Scientist: The site on this target, a BLUF domain-containing protein from Pseudomonadota, mixes greasy side chains with acidic ones. How can a nanobody cover the hydrophobic surface without leaving buried charges unpartnered?

The target sequence is: MNLSPALYEVLYVSTIAPEQPLSVVAEIAGSARQVNVELDVTGLLIFDGQRFCQQLEGPQKAVLKLIERIRNDPRHINIEVLHHGPLAGRRFQHFSLAFSTVEDVEALARMELLDGEAAIAAFEAVRGELVL

The starting nanobody is: QVQLQESGGGLVQPGGSLRLSCAASGFTFSRHVLSWVRQAPGEGREWVSSISSSGSYTYYADSVKGRFTIARDNVKNTLYLLMDSLKSDDTAVYYCAKRASYISEGESSYYWGQGTQVTVSS

Predicted structure:
């Protein structure tokens, strides 16, 4: 009996690149939904007017490949991977990508400075305040 | 190649002050979060402080909050840790740290410098 691929997750924060129009955020969310379906990836993308925060989850090879493409996307800068590792079960099972905006610009700025369990806890706190 | 080189450590009395520096090269300094981490004898590494790429946001471990100040100079590509009101518990090797640029199974999540020794003794 073959085991299912292990689930893996990545959490990152970044900043929209200078000179990018804010309309690019809608383009990113739309294309990410399509890519996520194709790769069996789920997650959440948050934008606060300056910073992105995204949690990606799915098959390990797919997640690692996807984060590499994301790191190389010139539409954002200052990319910081706050956490990555095995995941026992998906956090998001009803969406290929949930997307939300937030008004509190300090939440993602503070999260950018965290790692590991602290970063995940901060992400879950922000997630809990969202209506998805 | 990412290079981080710490300096400024030494022997100091309790209540004293020190200023640590970290010269950085091999990456776009102004585009990354940087951190100070310390390791006391016989212990694991302990996160001390982090600073955002622009320097606008800082975060401190509770054990050092109010006594230590992290700062950066993005023109000189240098990270600083200003330590005041030093205690014997602050005795450690202090490392400058940067998150790894890529993710791969089994690879380190951070680049580290060689460290600089801080010794606080009466």
């Amino acid at each position: 009996m073959n085991l299912s691929p292990a689930l893996y997750e990545v959490l990152y924060v970044s900043t929209i690149a200078p000179e990018q129009p804010l309309s690019v955020v809608a383009e990113i969310a739309g294309s990410a939904r399509q890519v996520n379906v194709e790769l069996d990836v789920t997650g959440l993308l948050i934008f606060d007017g300056q910073r992105f925060c995204q949690q990606l989850e799915g098959p390990q090879k797919a997640v690692l490949k996807l984060i590499e493409r994301i790191r190389n996307d010139p539409r954002h800068i200052n990319i910081e991977v706050l956490h990555h590792g095995p995941l026992a079960g998906r956090r998001f099972q009803h969406f290929s990508l949930a997307f939300s905006t937030v008004e509190d610009v300090e939440a993602l700025a503070r999260m950018e400075l965290l790692d590991g369990e602290a970063a995940i806890a901060a992400f879950e706190a922000v997630r809990g305040e969202l209506v998805l | 190649q990412v290079q981080l080189q710490e300096s400024g450590g030494g022997l100091v009395q309790p209540g004293g002050s020190l200023r640590l520096s970290c010269a950085a090269s091999g990456f776009t300094f102004s585009r990354h979060v940087l951190s100070w981490v310390r390791q006391a004898p016989g212990e694991g590494r302990e996160w001390v402080s982090s600073i955002s790429s622009s320097g606008s946001y800082t975060y401190y471990a509770d054990s050092v909050k109010g006594r230590f100040t992290i700062a950066r100079d993005n023109v000189k590509n240098t990270l600083y840790l200003l330590m005041d009101s030093l205690k014997s518990d602050d005795t450690a090797v202090y490392y400058c740290a940067k998150r790894a640029s890529y993710i791969s199974e089994g690879e380190s999540s951070y680049y580290w410098g060689q460290g600089t020794q801080v010794t606080v003794s009466s």

Colleague: The starting model puts binder Ile103 against target Leu64, Ile67, Val81 and His84, and pairs binder Arg99 with target Glu80 and Asp115. Binder Val33, Ser50 and Tyr59 gather around target Leu113. Numbering is sequential along each chain, not by an antibody scheme. All structures and effects on binding here are computational predictions, not measurements.

Scientist: With that as the current lead, what does Tyr57Arg/Tyr110Phe do?

Colleague: It is predicted to weaken binding greatly. In the lead, Tyr57 of CDR2 rests on target Ala109, in a helix, and Tyr110 of CDR3 hydrogen-bonds to target Asp115. The mutations replace one ring with a flexible cation and strip the other of its hydroxyl. No reliable pose results, and either could be responsible.

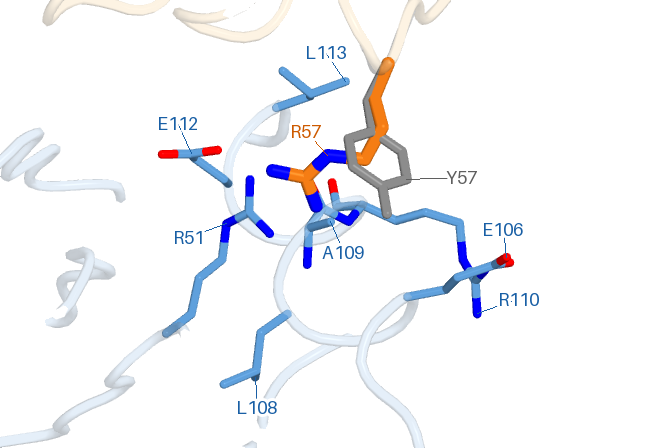
Tyr57Arg is overlaid on the lead's pose near target Glu106, Ala109 and Leu113, with the old side chain gray, the new one orange and target residues blue. Throughout, dashed lines are the polar contacts of just the one model drawn; some don't hold up in repeat predictions, and the text doesn't count them.

Scientist: What about Val33Thr/Ile103Leu?

Colleague: That pair is predicted to be strongly deleterious. Val33, in CDR1, makes a backbone hydrogen bond to target Glu80 and nestles against Glu80, Glu112 and Leu113. Threonine adds polarity there, while leucine reshapes CDR3's hydrophobic contact. The complex is too uncertain to show new contacts.

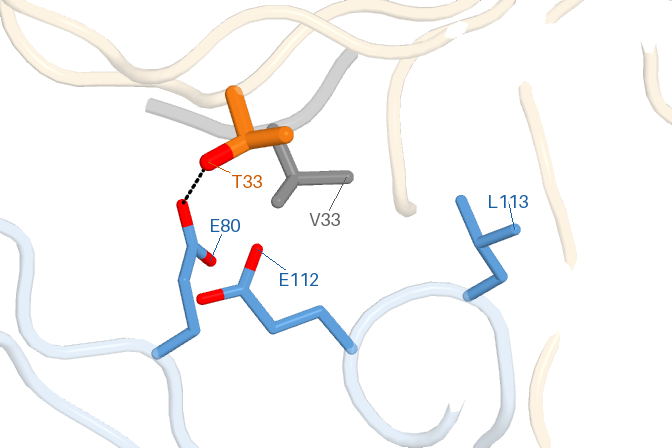
Val33Thr is shown with target Glu80, Glu112 and Leu113.

Scientist: And Tyr57Ser/Ile103Leu?

Colleague: Predicted binding is much weaker, without a dependable pose. Serine probably cannot cover target Ala109 as the tyrosine ring does, but its effect cannot be separated from the leucine's.

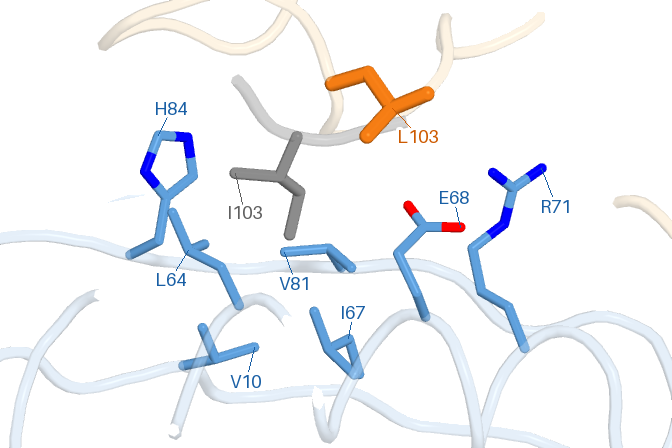
Ile103Leu is shown among target Leu64, Ile67, Val81 and His84.

Scientist: How does Tyr57Thr/Tyr110Trp fare?

Colleague: It is also predicted to be highly deleterious. The side chain facing target Ala109 shrinks, while the one facing Asp115 grows and loses its hydroxyl. Lost packing or a lost hydrogen bond could explain this, but there is no trustworthy structure to decide.

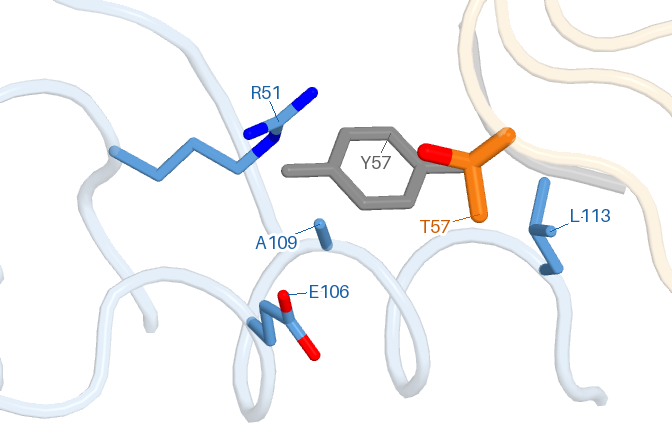
Tyr57Thr is overlaid on the lead's pose beside target Arg51, Glu106, Ala109 and Leu113.

Scientist: What happens with Arg31Tyr alone?

Colleague: The prediction is a large loss of binding. Arg31, in CDR1, lies against Ile77 and Asn78 in a target loop. With tyrosine the nanobody cannot be placed reliably. Perhaps a rigid ring fits that loop poorly, or the positive charge matters near this acidic site.

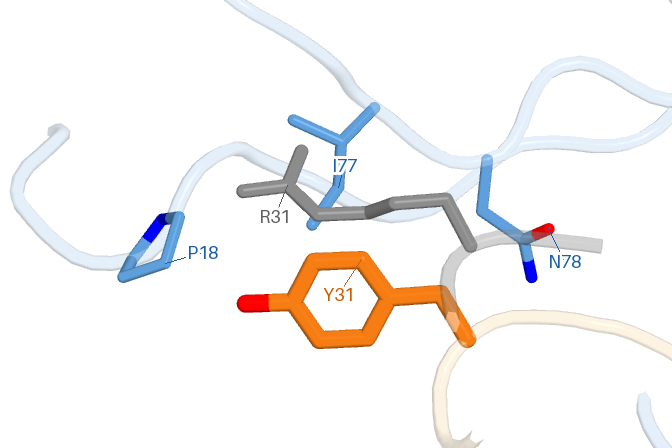
Arg31Tyr is shown with target Pro18, Ile77 and Asn78.

Scientist: And Ile103Leu by itself?

Colleague: It is predicted to weaken binding sharply, leaving no convincing pose. Leucine matches isoleucine in size and greasiness but branches one carbon farther out. The target patch between helix residues Leu64 and Ile67 and strand residues Val81 and His84 therefore seems to select for shape. This mutation could suffice to explain both earlier designs containing it.

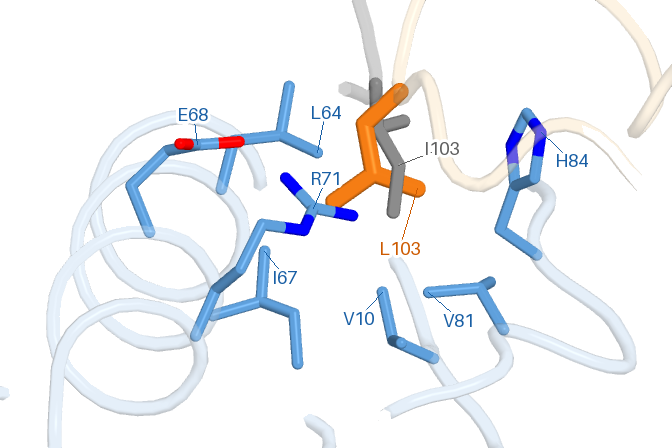
Ile103Leu appears beside target Val10, Leu64, Ile67, Val81 and His84.

Scientist: What about Tyr102Pro/Ile103Leu?

Colleague: This too is predicted to be strongly deleterious. Binder Tyr102 only grazes target Arg71 in the lead. Proline removes its aromatic ring and restricts the CDR3 backbone, and does not restore a credible pose alongside the leucine.

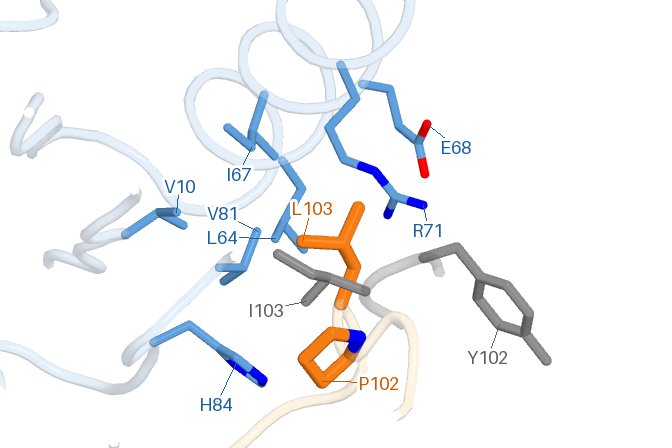
Tyr102Pro/Ile103Leu is shown with target Leu64, Glu68, Arg71 and Val81.

Scientist: What does Ser108Pro do, farther along CDR3?

Colleague: It is predicted to strengthen binding, and this design becomes the current lead. Neither serine nor proline here holds a steady contact with the target, but binder Tyr57 gains packing against target Glu106. The benefit is presumably indirect, perhaps from proline steadying a loop shape suited to binding.

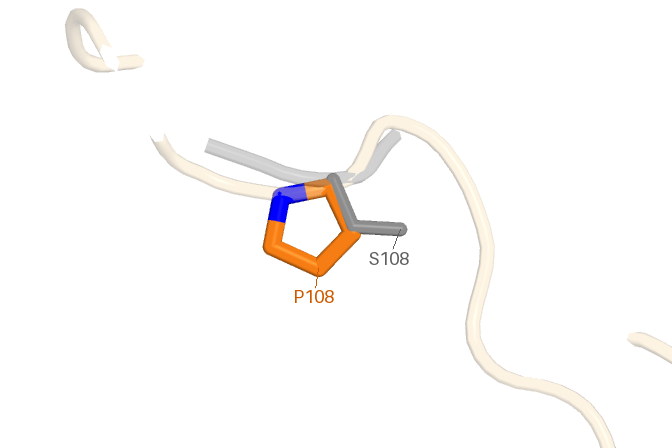
Ser108Pro is shown with no target residue near enough to draw.

Scientist: On that background, what about Tyr102Phe?

Colleague: The mutation is predicted to be neutral, so the lead stays. Binder Tyr102 now leans on target Glu68, and phenylalanine does the same, suggesting that the hydroxyl contributes little.

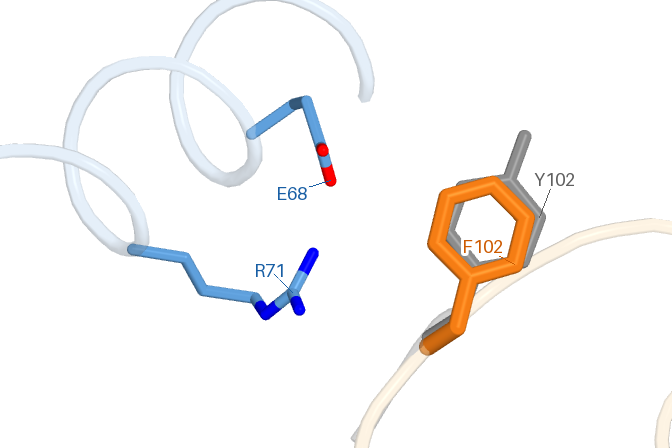
Tyr102Phe is shown beside target Glu68 and Arg71.

Scientist: And Arg31Lys/Val33Ser in CDR1?

Colleague: Binding is predicted to fall steeply, and the pose becomes uncertain. Lysine alters the side chain resting on target Ile77, while serine removes hydrophobic bulk from beside target Leu113. Both may cost packing, though their shares are unclear.

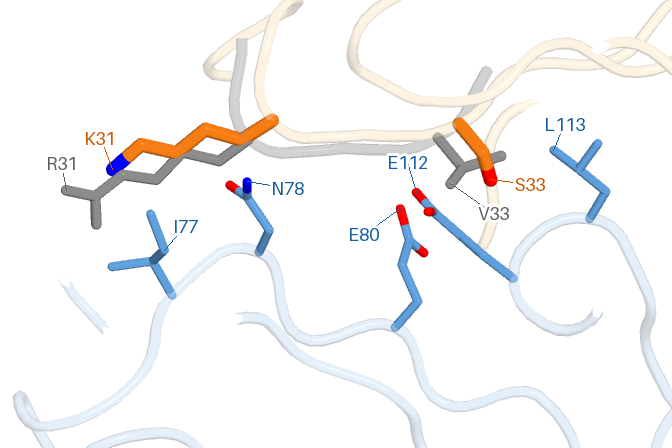
Arg31Lys/Val33Ser is shown with target Ile77, Asn78, Glu80, Glu112 and Leu113.

Scientist: How about Tyr102Phe/Glu105Pro?

Colleague: That is predicted to be beneficial, and both mutations join Pro108 in the current lead. Binder Glu105 has no lasting target contact, whereas Pro105 sits against target Tyr8 and Leu64. Phe102 keeps the contact with target Glu68, although binder Tyr110 loses its packing on Asp115. Since Tyr102Phe alone appears neutral, the proline probably drives the gain, plausibly by covering hydrophobic surface and removing a negative charge.

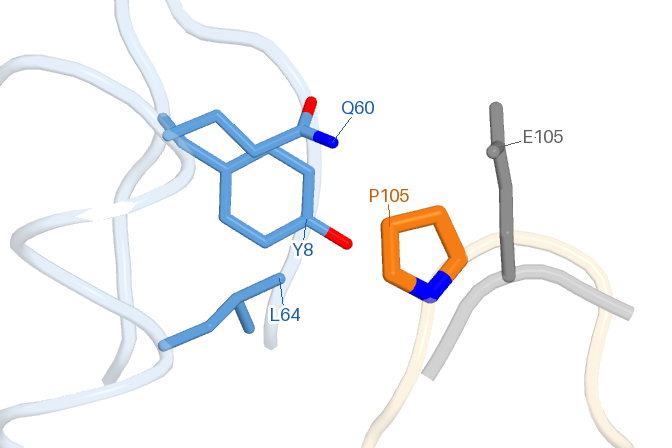
Glu105Pro is shown with target Tyr8, Gln60 and Leu64.

Scientist: What does Arg31Lys do on its own?

Colleague: It is predicted to weaken binding, though not drastically, so arginine stays. Lysine gives up the packing on target Ile77 and merely brushes Asn78 and Glu80. Charge alone thus seems insufficient. Taken with the tyrosine result, this suggests that arginine's reach and flat guanidinium group suit the loop.

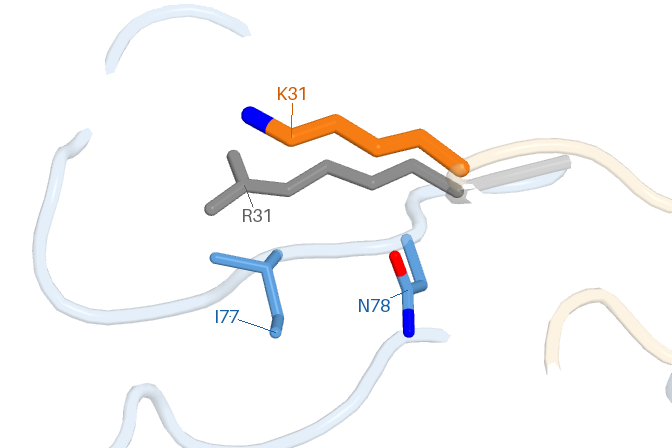
Arg31Lys is shown next to target Ile77 and Asn78.

Scientist: And Arg31Ser/Ile103Ser?

Colleague: The predicted effect is severely deleterious, with no well-defined complex. In the current lead, Arg31 touches target Ile77, and Ile103 touches Val81 and His84. Small polar serines would probably leave both patches uncovered.

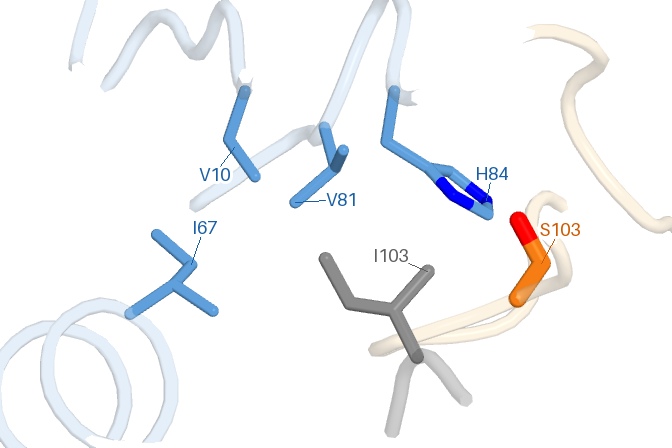
Ile103Ser is overlaid on the lead's pose among target Val10, Ile67, Val81 and His84.

Scientist: What about Arg99Lys in CDR3?

Colleague: A major weakening of binding is predicted. Arg99 forms salt bridges with target Glu80 and Asp115 and hydrogen-bonds to the backbone of Glu112 and Leu114. Lysine keeps the charge but yields no reliable pose. Its single ammonium group probably cannot span the partners that a broad guanidinium reaches together.

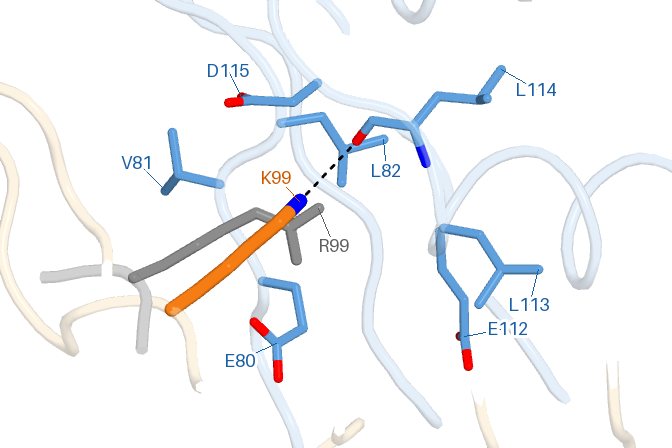
Arg99Lys is shown with target Glu80, Glu112, Leu114 and Asp115.

Scientist: How does Ser109His/Tyr110His fare?

Colleague: It is predicted to strengthen binding and becomes the current lead. In CDR3, His109 keeps serine's hydrogen bond to target His84 and adds packing against it. His110 loses tyrosine's hydrogen bond to target Asp115 and scarcely reaches that residue, while binder Phe102 loses its packing on Glu68. The added His84 contact may outweigh those losses, but neither mutation is tested alone.

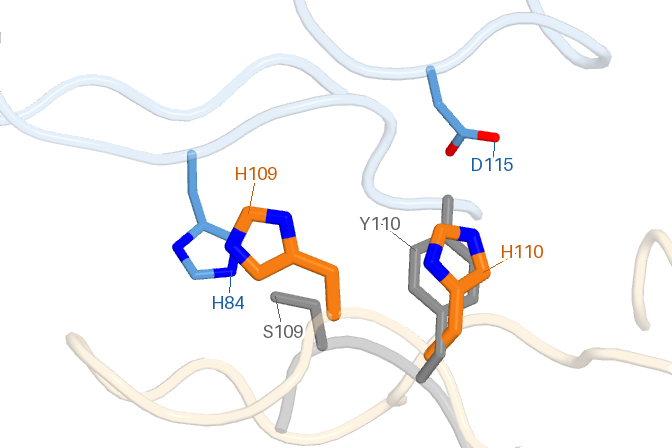
Ser109His/Tyr110His is shown with target His84 and Asp115.

Scientist: Which design is best overall?

Colleague: The one carrying Tyr102Phe/Glu105Pro/Ser108Pro/Ser109His/Tyr110His. It is predicted to bind far better than the start, with a confidently modelled interface in which binder Tyr57 also hydrogen-bonds to target Glu106.

Its sequence is: QVQLQESGGGLVQPGGSLRLSCAASGFTFSRHVLSWVRQAPGEGREWVSSISSSGSYTYYADSVKGRFTIARDNVKNTLYLLMDSLKSDDTAVYYCAKRASFISPGEPHHYWGQGTQVTVSS

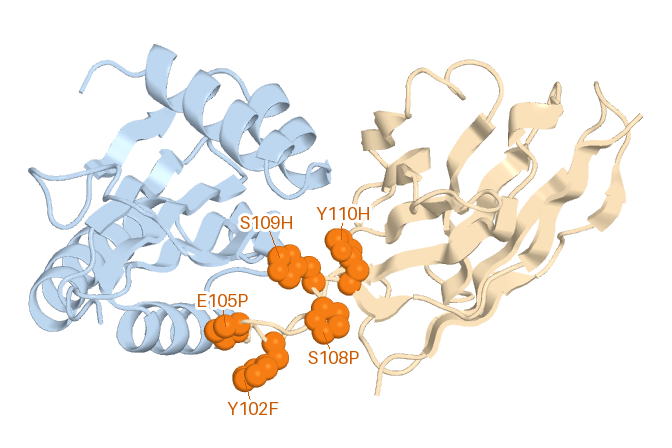
The whole final complex shows the target in pale blue and the binder in pale orange, with side chains that differ from the start as orange spheres.

Scientist: So what does this target want from a binder?

Colleague: The predictions favor arginine at binder position 99 to bridge target Glu80 and Asp115, isoleucine at 103 for the patch around Val81, and arginine at 31 against Ile77. Single mutations support each choice. The best model also retains Val33, Ser50 and Tyr59 around target Leu113, Ser53 bonded to Asn78, and Tyr57 on Glu106 and Ala109, though their individual importance is untested.

The predicted gains lie in CDR3: proline at 105 against target Tyr8 and Leu64, proline at 108, and the histidine pair at 109 and 110, with His109 meeting target His84. Position 102 accepts tyrosine or phenylalanine. The predictions argue against tyrosine at 31, and against the seemingly conservative swaps of lysine at 31 or 99 and leucine at 103, where shape appears to matter beyond charge or hydrophobicity.